# Design review: a minibinder against a Planctomycetota BON domain-containing protein

The starting design was a helical minibinder of 90 residues, with its third and fourth helices lying against a BON domain-containing protein from Planctomycetota.

Target sequence: MTQTPSSRAEHLVPVSVGRTQPDSLDEKSQAVEAQIRRVGRRGLADVHAKAMDGWIVLQGRVPSYYLKQIAQESVRPLAIGMQIRNQIRVCQ

Starting binder: SLTKSKIRRILKEYSPKEAAEIIKEQLRELRDRAAAASGEEAAEIRREFREIKSALMSIMMEADAAGDDELVDALESVFDSPIKYFESLQ

In silico complex, binder last:
């Protein structure tokens, strides 16, 4: 009864054979988010990033248009060879 | 034209709110010139706009790091209008 498939979905997930592993994209997403956090600005805490398919997508909320621009500029060094889609909402 | 050094000179001569209004007015004039231009002239005006925006970003980042909240707040208003509006037309 309790011989749970000790695979907590891990065995069900590793169909990596014939499937693209997104580890480098996940690592890129984490790197971009870390860069945004490194800026250290209050107001950027609700900004997050996702790398996918040649794009870096920025989402979340900031209190000013200036902070939306700061977030984009901070990540540009990590966007070489990629495009930035800035979907951050300005909530004033 | 509105260069980084000219912006700094304006910021030395005027209060933050007055400087922001001067910068806004010059950006509005640039917008109006872009609307009246076409082709290569319009492209050159858009490049000038981007250079001014870049200069403002640089100055604001310095002010922010220095804790000059009054200057940051004043110059943020330039980003709310006319910069945001001008970029929405691109």
């Amino acid at each position: 009864m309790t011989q749970t498939p000790s695979s907590r979905a891990e065995h069900l997930v590793p169909v990596s054979v014939g499937r693209t592993q997104p580890d480098s994209l996940d690592e890129k997403s984490q790197a971009v988010e870390a860069q945004i956090r490194r800026v250290g600005r209050r107001g950027l805490a609700d900004v997050h990033a996702k790398a996918m398919d040649g794009w870096i997508v920025l989402q979340g909320r900031v209190p000013s248009y200036y902070l939306k621009q700061i977030a984009q500029e901070s990540v540009r060094p990590l966007a070489i060879g990629m495009q930035i889609r800035n979907q951050i909402r300005v909530c004033q | 034209s509105l260069t980084k050094s000219k912006i700094r000179r304006i910021l030395k001569e005027y209060s933050p709110k007055e400087a922001a209004e001067i910068i806004k007015e010059q950006l509005r004039e640039l917008r109006d010139r872009a609307a009246a231009a076409s082709g290569e002239e319009a492209a050159e005006i858009r490049r000038e706009f981007r250079e001014i925006k870049s200069a403002l970003m640089s100055i604001m980042m310095e002010a922010d790091a220095a804790g000059d909240d009054e200057l940051v707040d004043a110059l943020e208003s330039v980003f709310d209008s006319p910069i945001k509006y001008f970029e929405s037309l691109q």

On binder helix 3, Met57 rested against target Tyr66, Gln69, Ile70 and Glu73, while Met60 met target Tyr66 and Met61 met target Ile70. At either side, Lys53 hydrogen-bonded to target Gln69 and Asp64 formed a salt bridge with target Arg41. On binder helix 4, Glu76 and Phe79 touched target Tyr66, and Lys84 and Glu87 engaged target Tyr65.

All structures and binding effects described here were computed, not measured. Each mutant was built on the template, meaning the best design at that point, and compared with it. Residues belong to the binder unless marked as the target's.

## Met61 to Leu and Phe79 to Tyr

This mutant was predicted to bind worse than the template. Met61 had touched target Ile70, and Phe79 target Tyr66. The mutant could not be placed reliably on the target, so its contacts were unknown, and neither edit was kept.

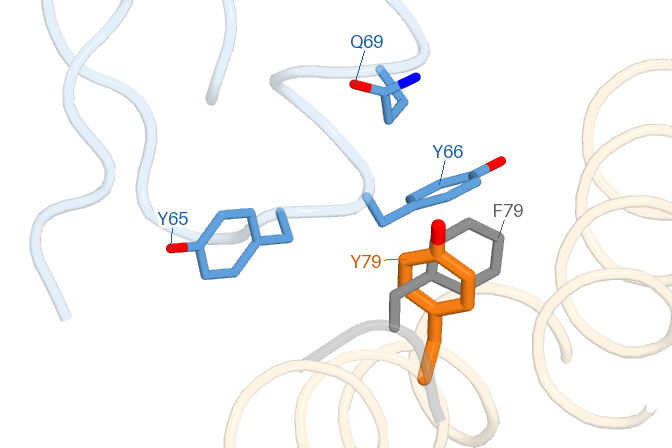
Phe79 to Tyr, with the old side chain in gray, the new one in orange, and target Tyr65, Tyr66 and Gln69 in blue. Only one of the repeated predictions is pictured each time, with dashes for its possible hydrogen bonds; the text follows the consensus of the predictions, so the two can differ.

## Phe79 to Tyr and Lys84 to Glu

Predicted affinity decreased relative to the template. The pair added a hydroxyl beside target Tyr66 and reversed a charge beside target Tyr65. No dependable binding geometry emerged, and both edits were dropped.

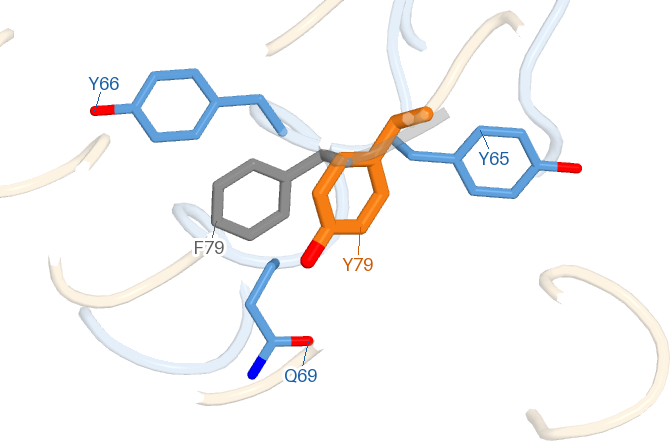
Phe79 to Tyr beside target Tyr65, Tyr66 and Gln69.

## Phe79 to Tyr

With this edit alone, computed affinity fell, and the template stood. Placement was again uncertain. Tyrosine adds only a hydroxyl to phenylalanine, so that polar group was presumably hard to accommodate near target Tyr66 in this template.

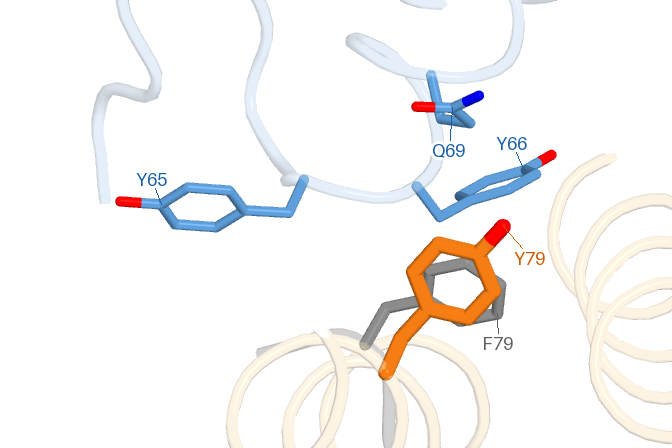
The single edit Phe79 to Tyr, with target Tyr65, Tyr66 and Gln69.

## Pro82 to Ala

The prediction was better than for the template, and Ala82 was carried forward. Neither residue made steady contact with the target. Nearby, however, Asp80 and Ile83 settled against target Tyr65, while Glu87 lost its hydrogen bond to it. Proline interrupts backbone hydrogen bonding, so alanine may have let helix 4 present a more regular face.

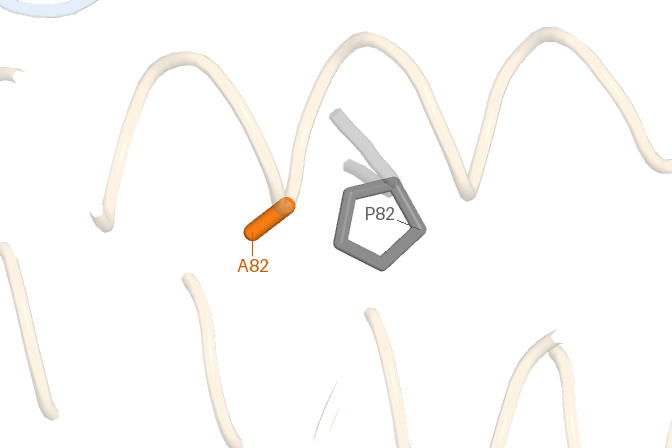
Pro82 to Ala, with no target residue close enough to be drawn.

## Glu76 to Arg and Phe79 to Ala

Modelled affinity decreased sharply, and the pair was discarded. In the template, Glu76 touched target Ser64, and Phe79 lay against target Tyr65, Tyr66 and Gln69. The mutant had no trustworthy placement. Losing the aromatic ring was a plausible cause, but its effect could not be separated from the charge reversal.

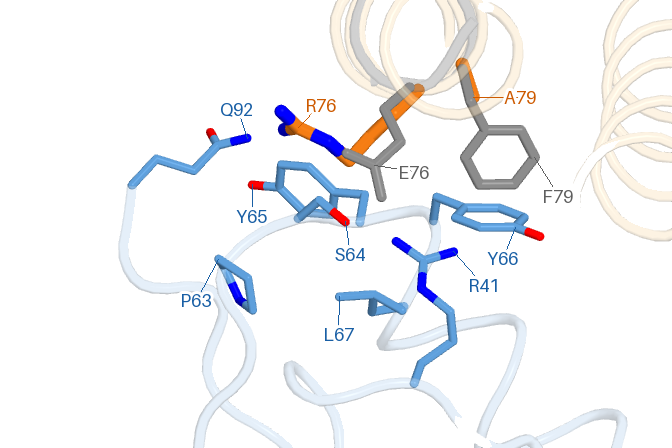
Glu76 to Arg and Phe79 to Ala, laid onto the template's pose, with target residues including Arg41, Ser64, Tyr65 and Tyr66.

## Ile83 to Val

With valine introduced, predicted affinity rose, and this mutant became the template. Val83, one carbon smaller, retained the contact with target Tyr65. Lys84 gained a hydrogen bond to target Gln92, while Met61 left target Ile70. The shorter side chain may have allowed a more comfortable fit against the tyrosine ring.

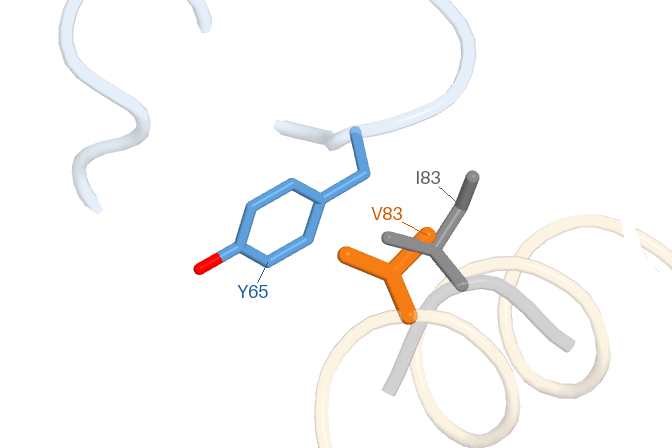
Ile83 to Val next to target Tyr65.

## Phe79 to Tyr and Glu87 to Leu

This pair was predicted to bind better than the template, and both edits were kept. Glu87 had only grazed target Tyr65, whereas leucine laid a nonpolar surface against it. Tyr79 retained contact with target Tyr65 and Tyr66 but not target Gln69. Asp80 gained a hydrogen bond to the backbone of target Tyr66, and Asp64 lost its bond to that residue.

Tyr79 alone had been unfavorable earlier. Either Leu87 outweighed its cost, or the altered helix 4 now accommodated it.

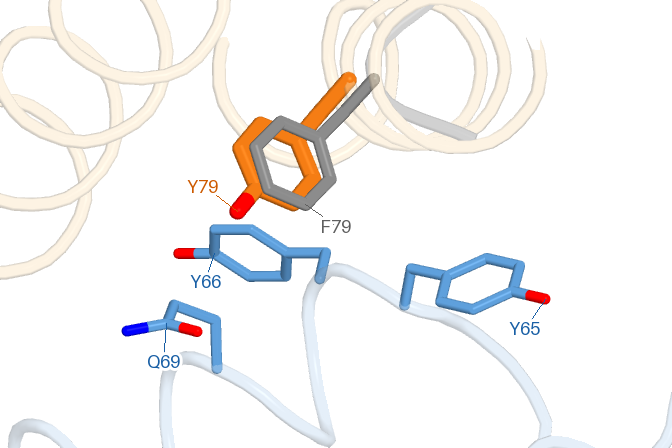
Phe79 to Tyr, shown with target Tyr65, Tyr66 and Gln69.

## Met61 to Lys and Val83 to Ile

Computed affinity decreased, leaving the template unchanged. Met61 had touched target Glu73; lysine formed a salt bridge there and also reached target Ile70. Ile83 still met target Tyr65. However, Val72 lost target Tyr66, Glu76 lost target Ser64, and Asp80 lost its backbone hydrogen bond. These losses along helix 4 may have outweighed the new charge pair.

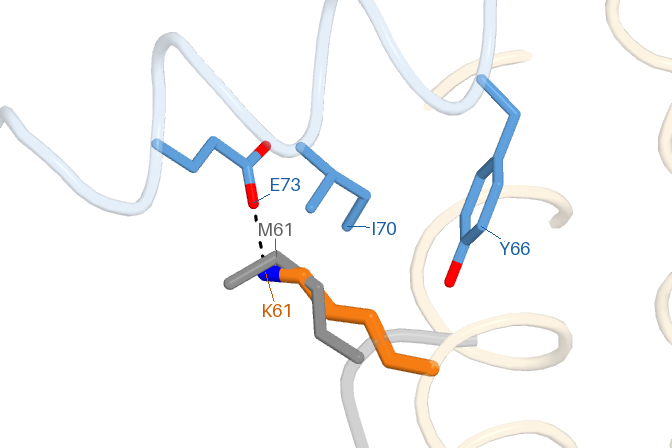
Met61 to Lys near target Tyr66, Ile70 and Glu73.

## Ser5 to Ala and Lys84 to Glu

With these edits, predicted affinity rose, and both entered the template. Position 5, on helix 1, had no steady target contact before or after. Glu84, like lysine, touched target Tyr65 and hydrogen-bonded to target Gln92. The contacts did not explain the gain.

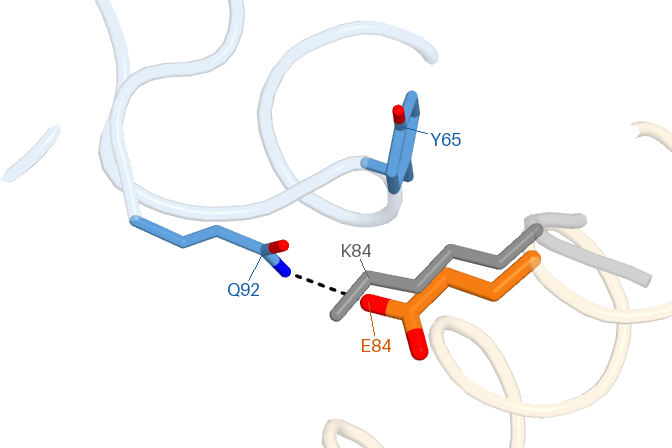
Lys84 to Glu with target Tyr65 and Gln92.

## Val83 to Ile and Leu87 to Trp

The prediction was far worse than for the template, and neither edit survived. Ile83 stayed against target Tyr65, but Trp87 lost the contact leucine had made there, and Glu84 also came away. Tryptophan may have been too bulky, although isoleucine had already been the less favored residue at position 83.

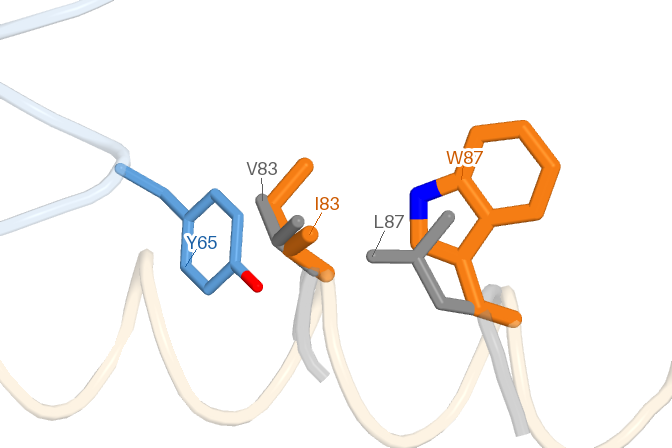
Val83 to Ile and Leu87 to Trp beside target Tyr65.

## Asp64 to Leu

Modelled affinity increased, and Leu64 was carried forward. By this stage Asp64 had no steady partner on the target. Leucine reached target Val39, Arg41 and Ile70, a patch where two aliphatic side chains and the arginine's hydrocarbon stem plausibly suited it.

Asp69 and Asp73 also gained salt bridges with target Arg41, and Val72 moved there from target Tyr66. Met57 lost target Tyr66, and Glu76 lost a hydrogen bond to target Ser64, apparently an acceptable price.

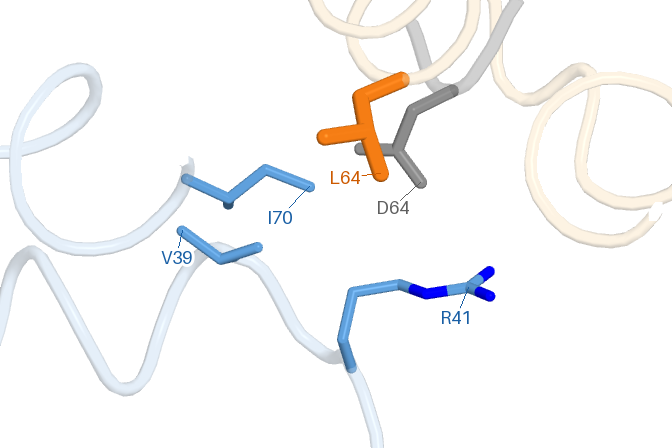
Asp64 to Leu with target Val39, Arg41 and Ile70.

## Glu76 to Leu

With leucine introduced here, predicted affinity fell, and the edit was dropped. Glu76 had formed a salt bridge with target Arg41 and a hydrogen bond with target Tyr66. Leucine kept only nonpolar contact with the tyrosine. Asp69 and Val72 also lost target Arg41, suggesting that the surrounding network had been disturbed.

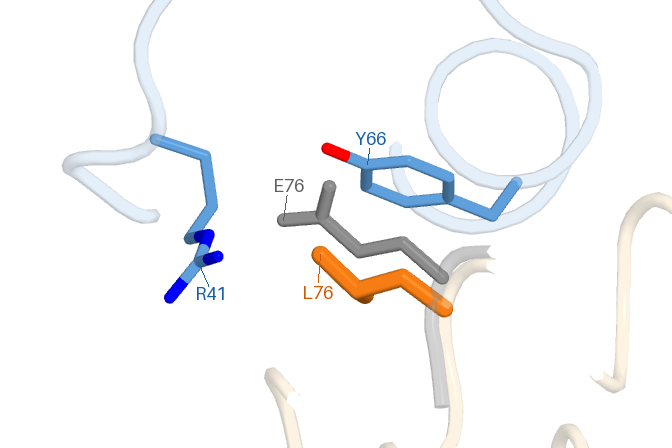
Glu76 to Leu near target Arg41 and Tyr66.

## Ala55 to Ser and Glu76 to Ala

This mutant was predicted to bind better and became the template. Position 55 made no steady target contact in either form. Ala76 gave up the same polar bonds as leucine had, while still touching target Tyr66. Met60 gained target Ile70, Asp80 shifted from target Ser64 to target Tyr66, and Glu84 left target Tyr65. A small residue at 76 may have let its neighbors approach, although Ser55 could have contributed.

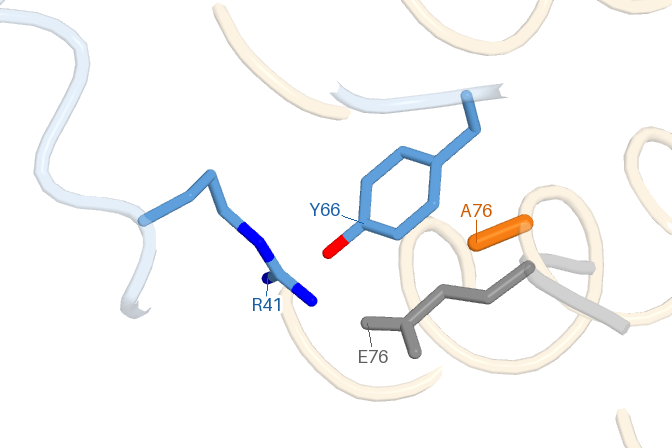
Glu76 to Ala near target Arg41 and Tyr66.

## Ala76 to Gln and Leu87 to Val

Computed affinity decreased, so the template was retained. Gln76 added a hydrogen bond to target Tyr66, but Met60 lost target Ile70 and Asp80 slipped from target Tyr66 back to target Ser64. The shorter Val87 no longer held target Tyr65. Either edit could have accounted for the decline.

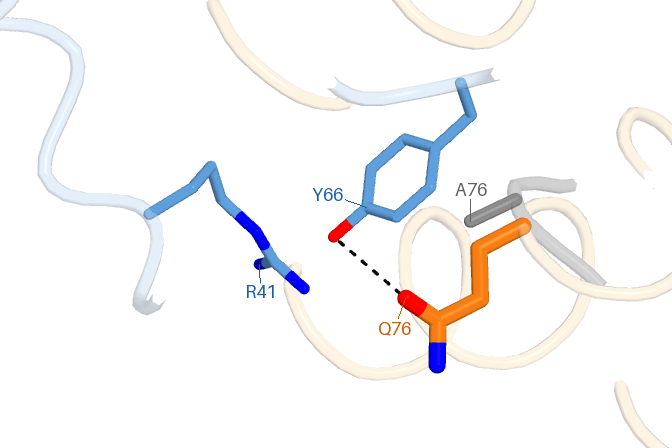
Ala76 to Gln with target Arg41 and Tyr66.

## Asp69 to Gln

With glutamine introduced, predicted affinity held about steady, and Asp69 stayed. A hydrogen bond replaced the salt bridge to target Arg41, and Asp80 lost its packing against target Tyr66. A neutral polar partner for the arginine seemed sufficient at this position.

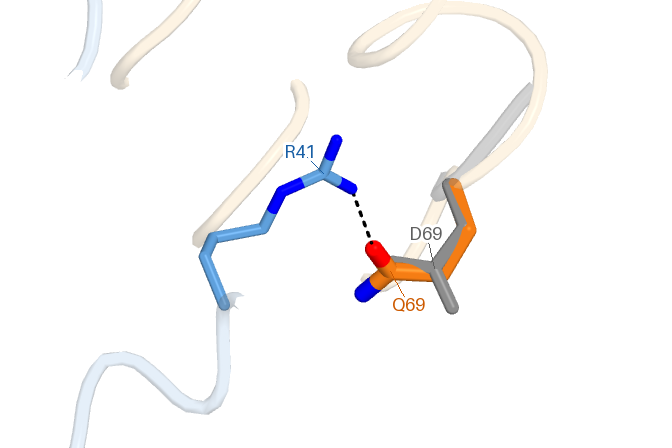
Asp69 to Gln beside target Arg41.

## Met57 to Val and Met60 to Tyr

This pair was predicted to bind far worse and was discarded. Together the methionines had covered target Tyr66, Gln69, Ile70 and Glu73, whereas the mutant could not be positioned with confidence. A short branched residue and a rigid ring probably could not reproduce that flexible fit, though neither was tested alone.

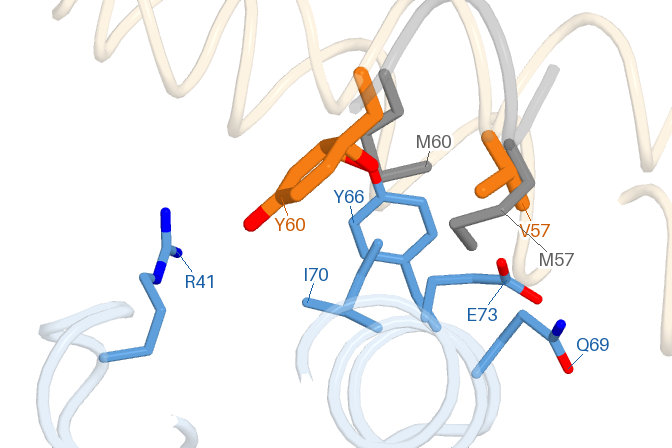
Met57 to Val and Met60 to Tyr with target Arg41, Tyr66, Gln69, Ile70 and Glu73.

## Val72 to Glu

Modelled affinity decreased, and Val72 remained. Valine had simply rested against target Arg41; glutamate formed a salt bridge with it and a hydrogen bond with target Tyr66. Asp80 and Glu84 also gained bonds to target Gln92. However, Leu64 and Asp73 lost target Arg41, and Met60 lost target Ile70. The new acid appeared to displace interactions worth more than those it added.

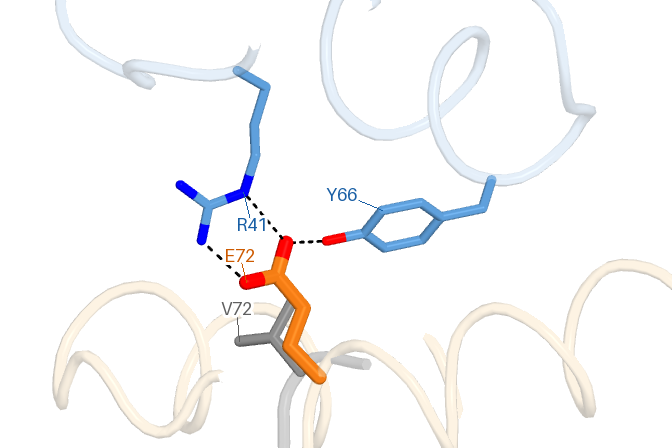
Val72 to Glu near target Arg41 and Tyr66.

## Asp80 to Glu

With the longer acid, predicted affinity was essentially unchanged, and Asp80 was retained. Glu80 preserved the packing and backbone hydrogen bonds at target Tyr65 and Tyr66, and also reached target Ser64 and Gln92. Met57 regained target Tyr66, but Leu87 lost target Tyr65, so gains and losses may have cancelled.

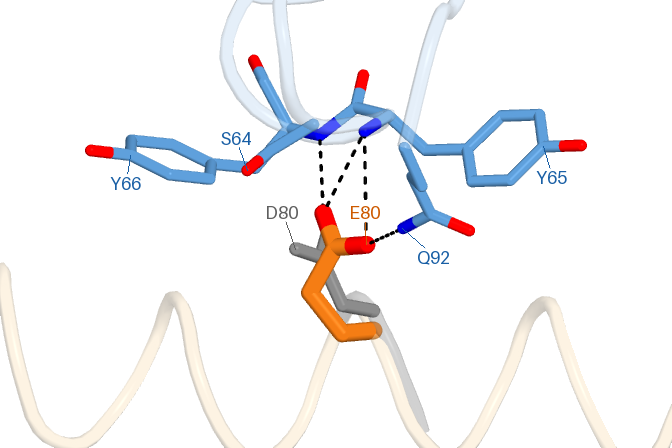
Asp80 to Glu with target Ser64, Tyr65, Tyr66 and Gln92.

## Ala76 to Leu

The prediction was far worse than for the template, and Ala76 stayed. Leucine still touched target Tyr66, but Met60 lost target Ile70, Val72 lost target Arg41, and Asp80 lost its packing against target Tyr66. New contacts from Met61 to target Ile70 and Glu84 to target Tyr65 did not compensate. Size alone was not the explanation, since glutamate had also beaten leucine here; bulk without compensating polar bonds was the likelier problem.

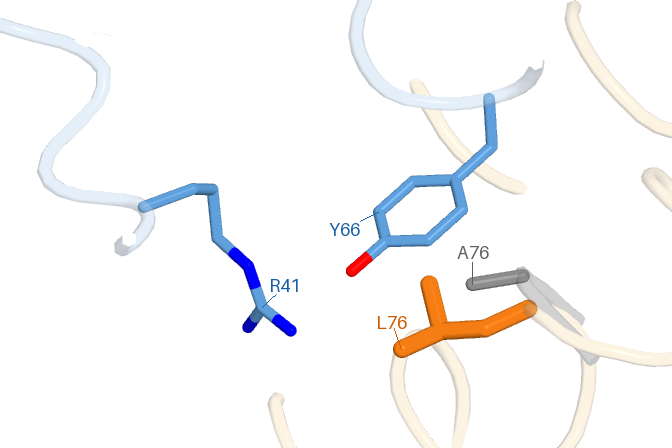
Ala76 to Leu beside target Arg41 and Tyr66.

## The final design

The best design was the template produced by Ala55 to Ser and Glu76 to Ala. It also carried Ala5, Leu64, Tyr79, Ala82, Val83, Glu84 and Leu87. It was predicted to bind far better than the starting design, with a confidently modelled interface.

Final binder: SLTKAKIRRILKEYSPKEAAEIIKEQLRELRDRAAAASGEEAAEIRREFREIKSSLMSIMMEALAAGDDELVDALASVYDSAVEYFLSLQ

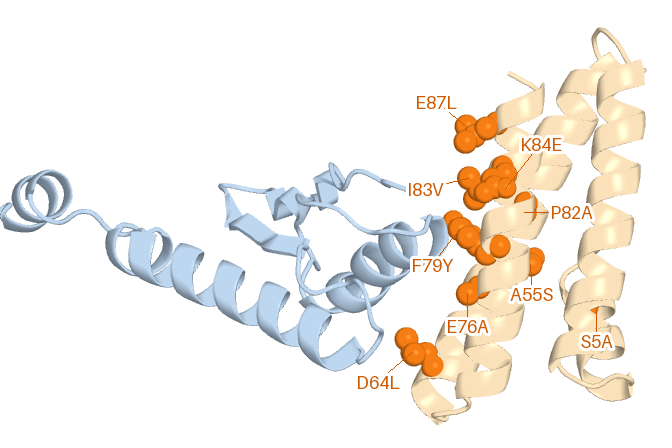
The final complex, with the target in pale blue, the binder in pale orange, and side chains that differ from the start as orange spheres.

## What the predictions favored

On helix 3, the predictions favored a nonpolar face, with flexible methionines at 57, 60 and 61 along the target helix from Tyr66 to Glu73, and leucine at 64 against target Val39, Arg41 and Ile70. Asp69, Val72 and Asp73 completed the surroundings of target Arg41, with glutamine about as good at 69.

Around target Tyr65 and Tyr66, they favored alanine at 76, an aromatic ring at 79, either acid at 80 to bond with the target backbone, valine at 83 and leucine at 87. Tyr79, Leu87 and Ala76 each arrived with another edit, so their individual gains remained uncertain.

The predictions argued against proline at 82, leucine at 76 and an extra acid at 72. Paired edits also cautioned against replacing the central methionines, removing the ring at 79, or changing the size of residue 87. Added salt bridges and hydrogen bonds repeatedly failed to improve predicted binding when they came at the expense of established packing.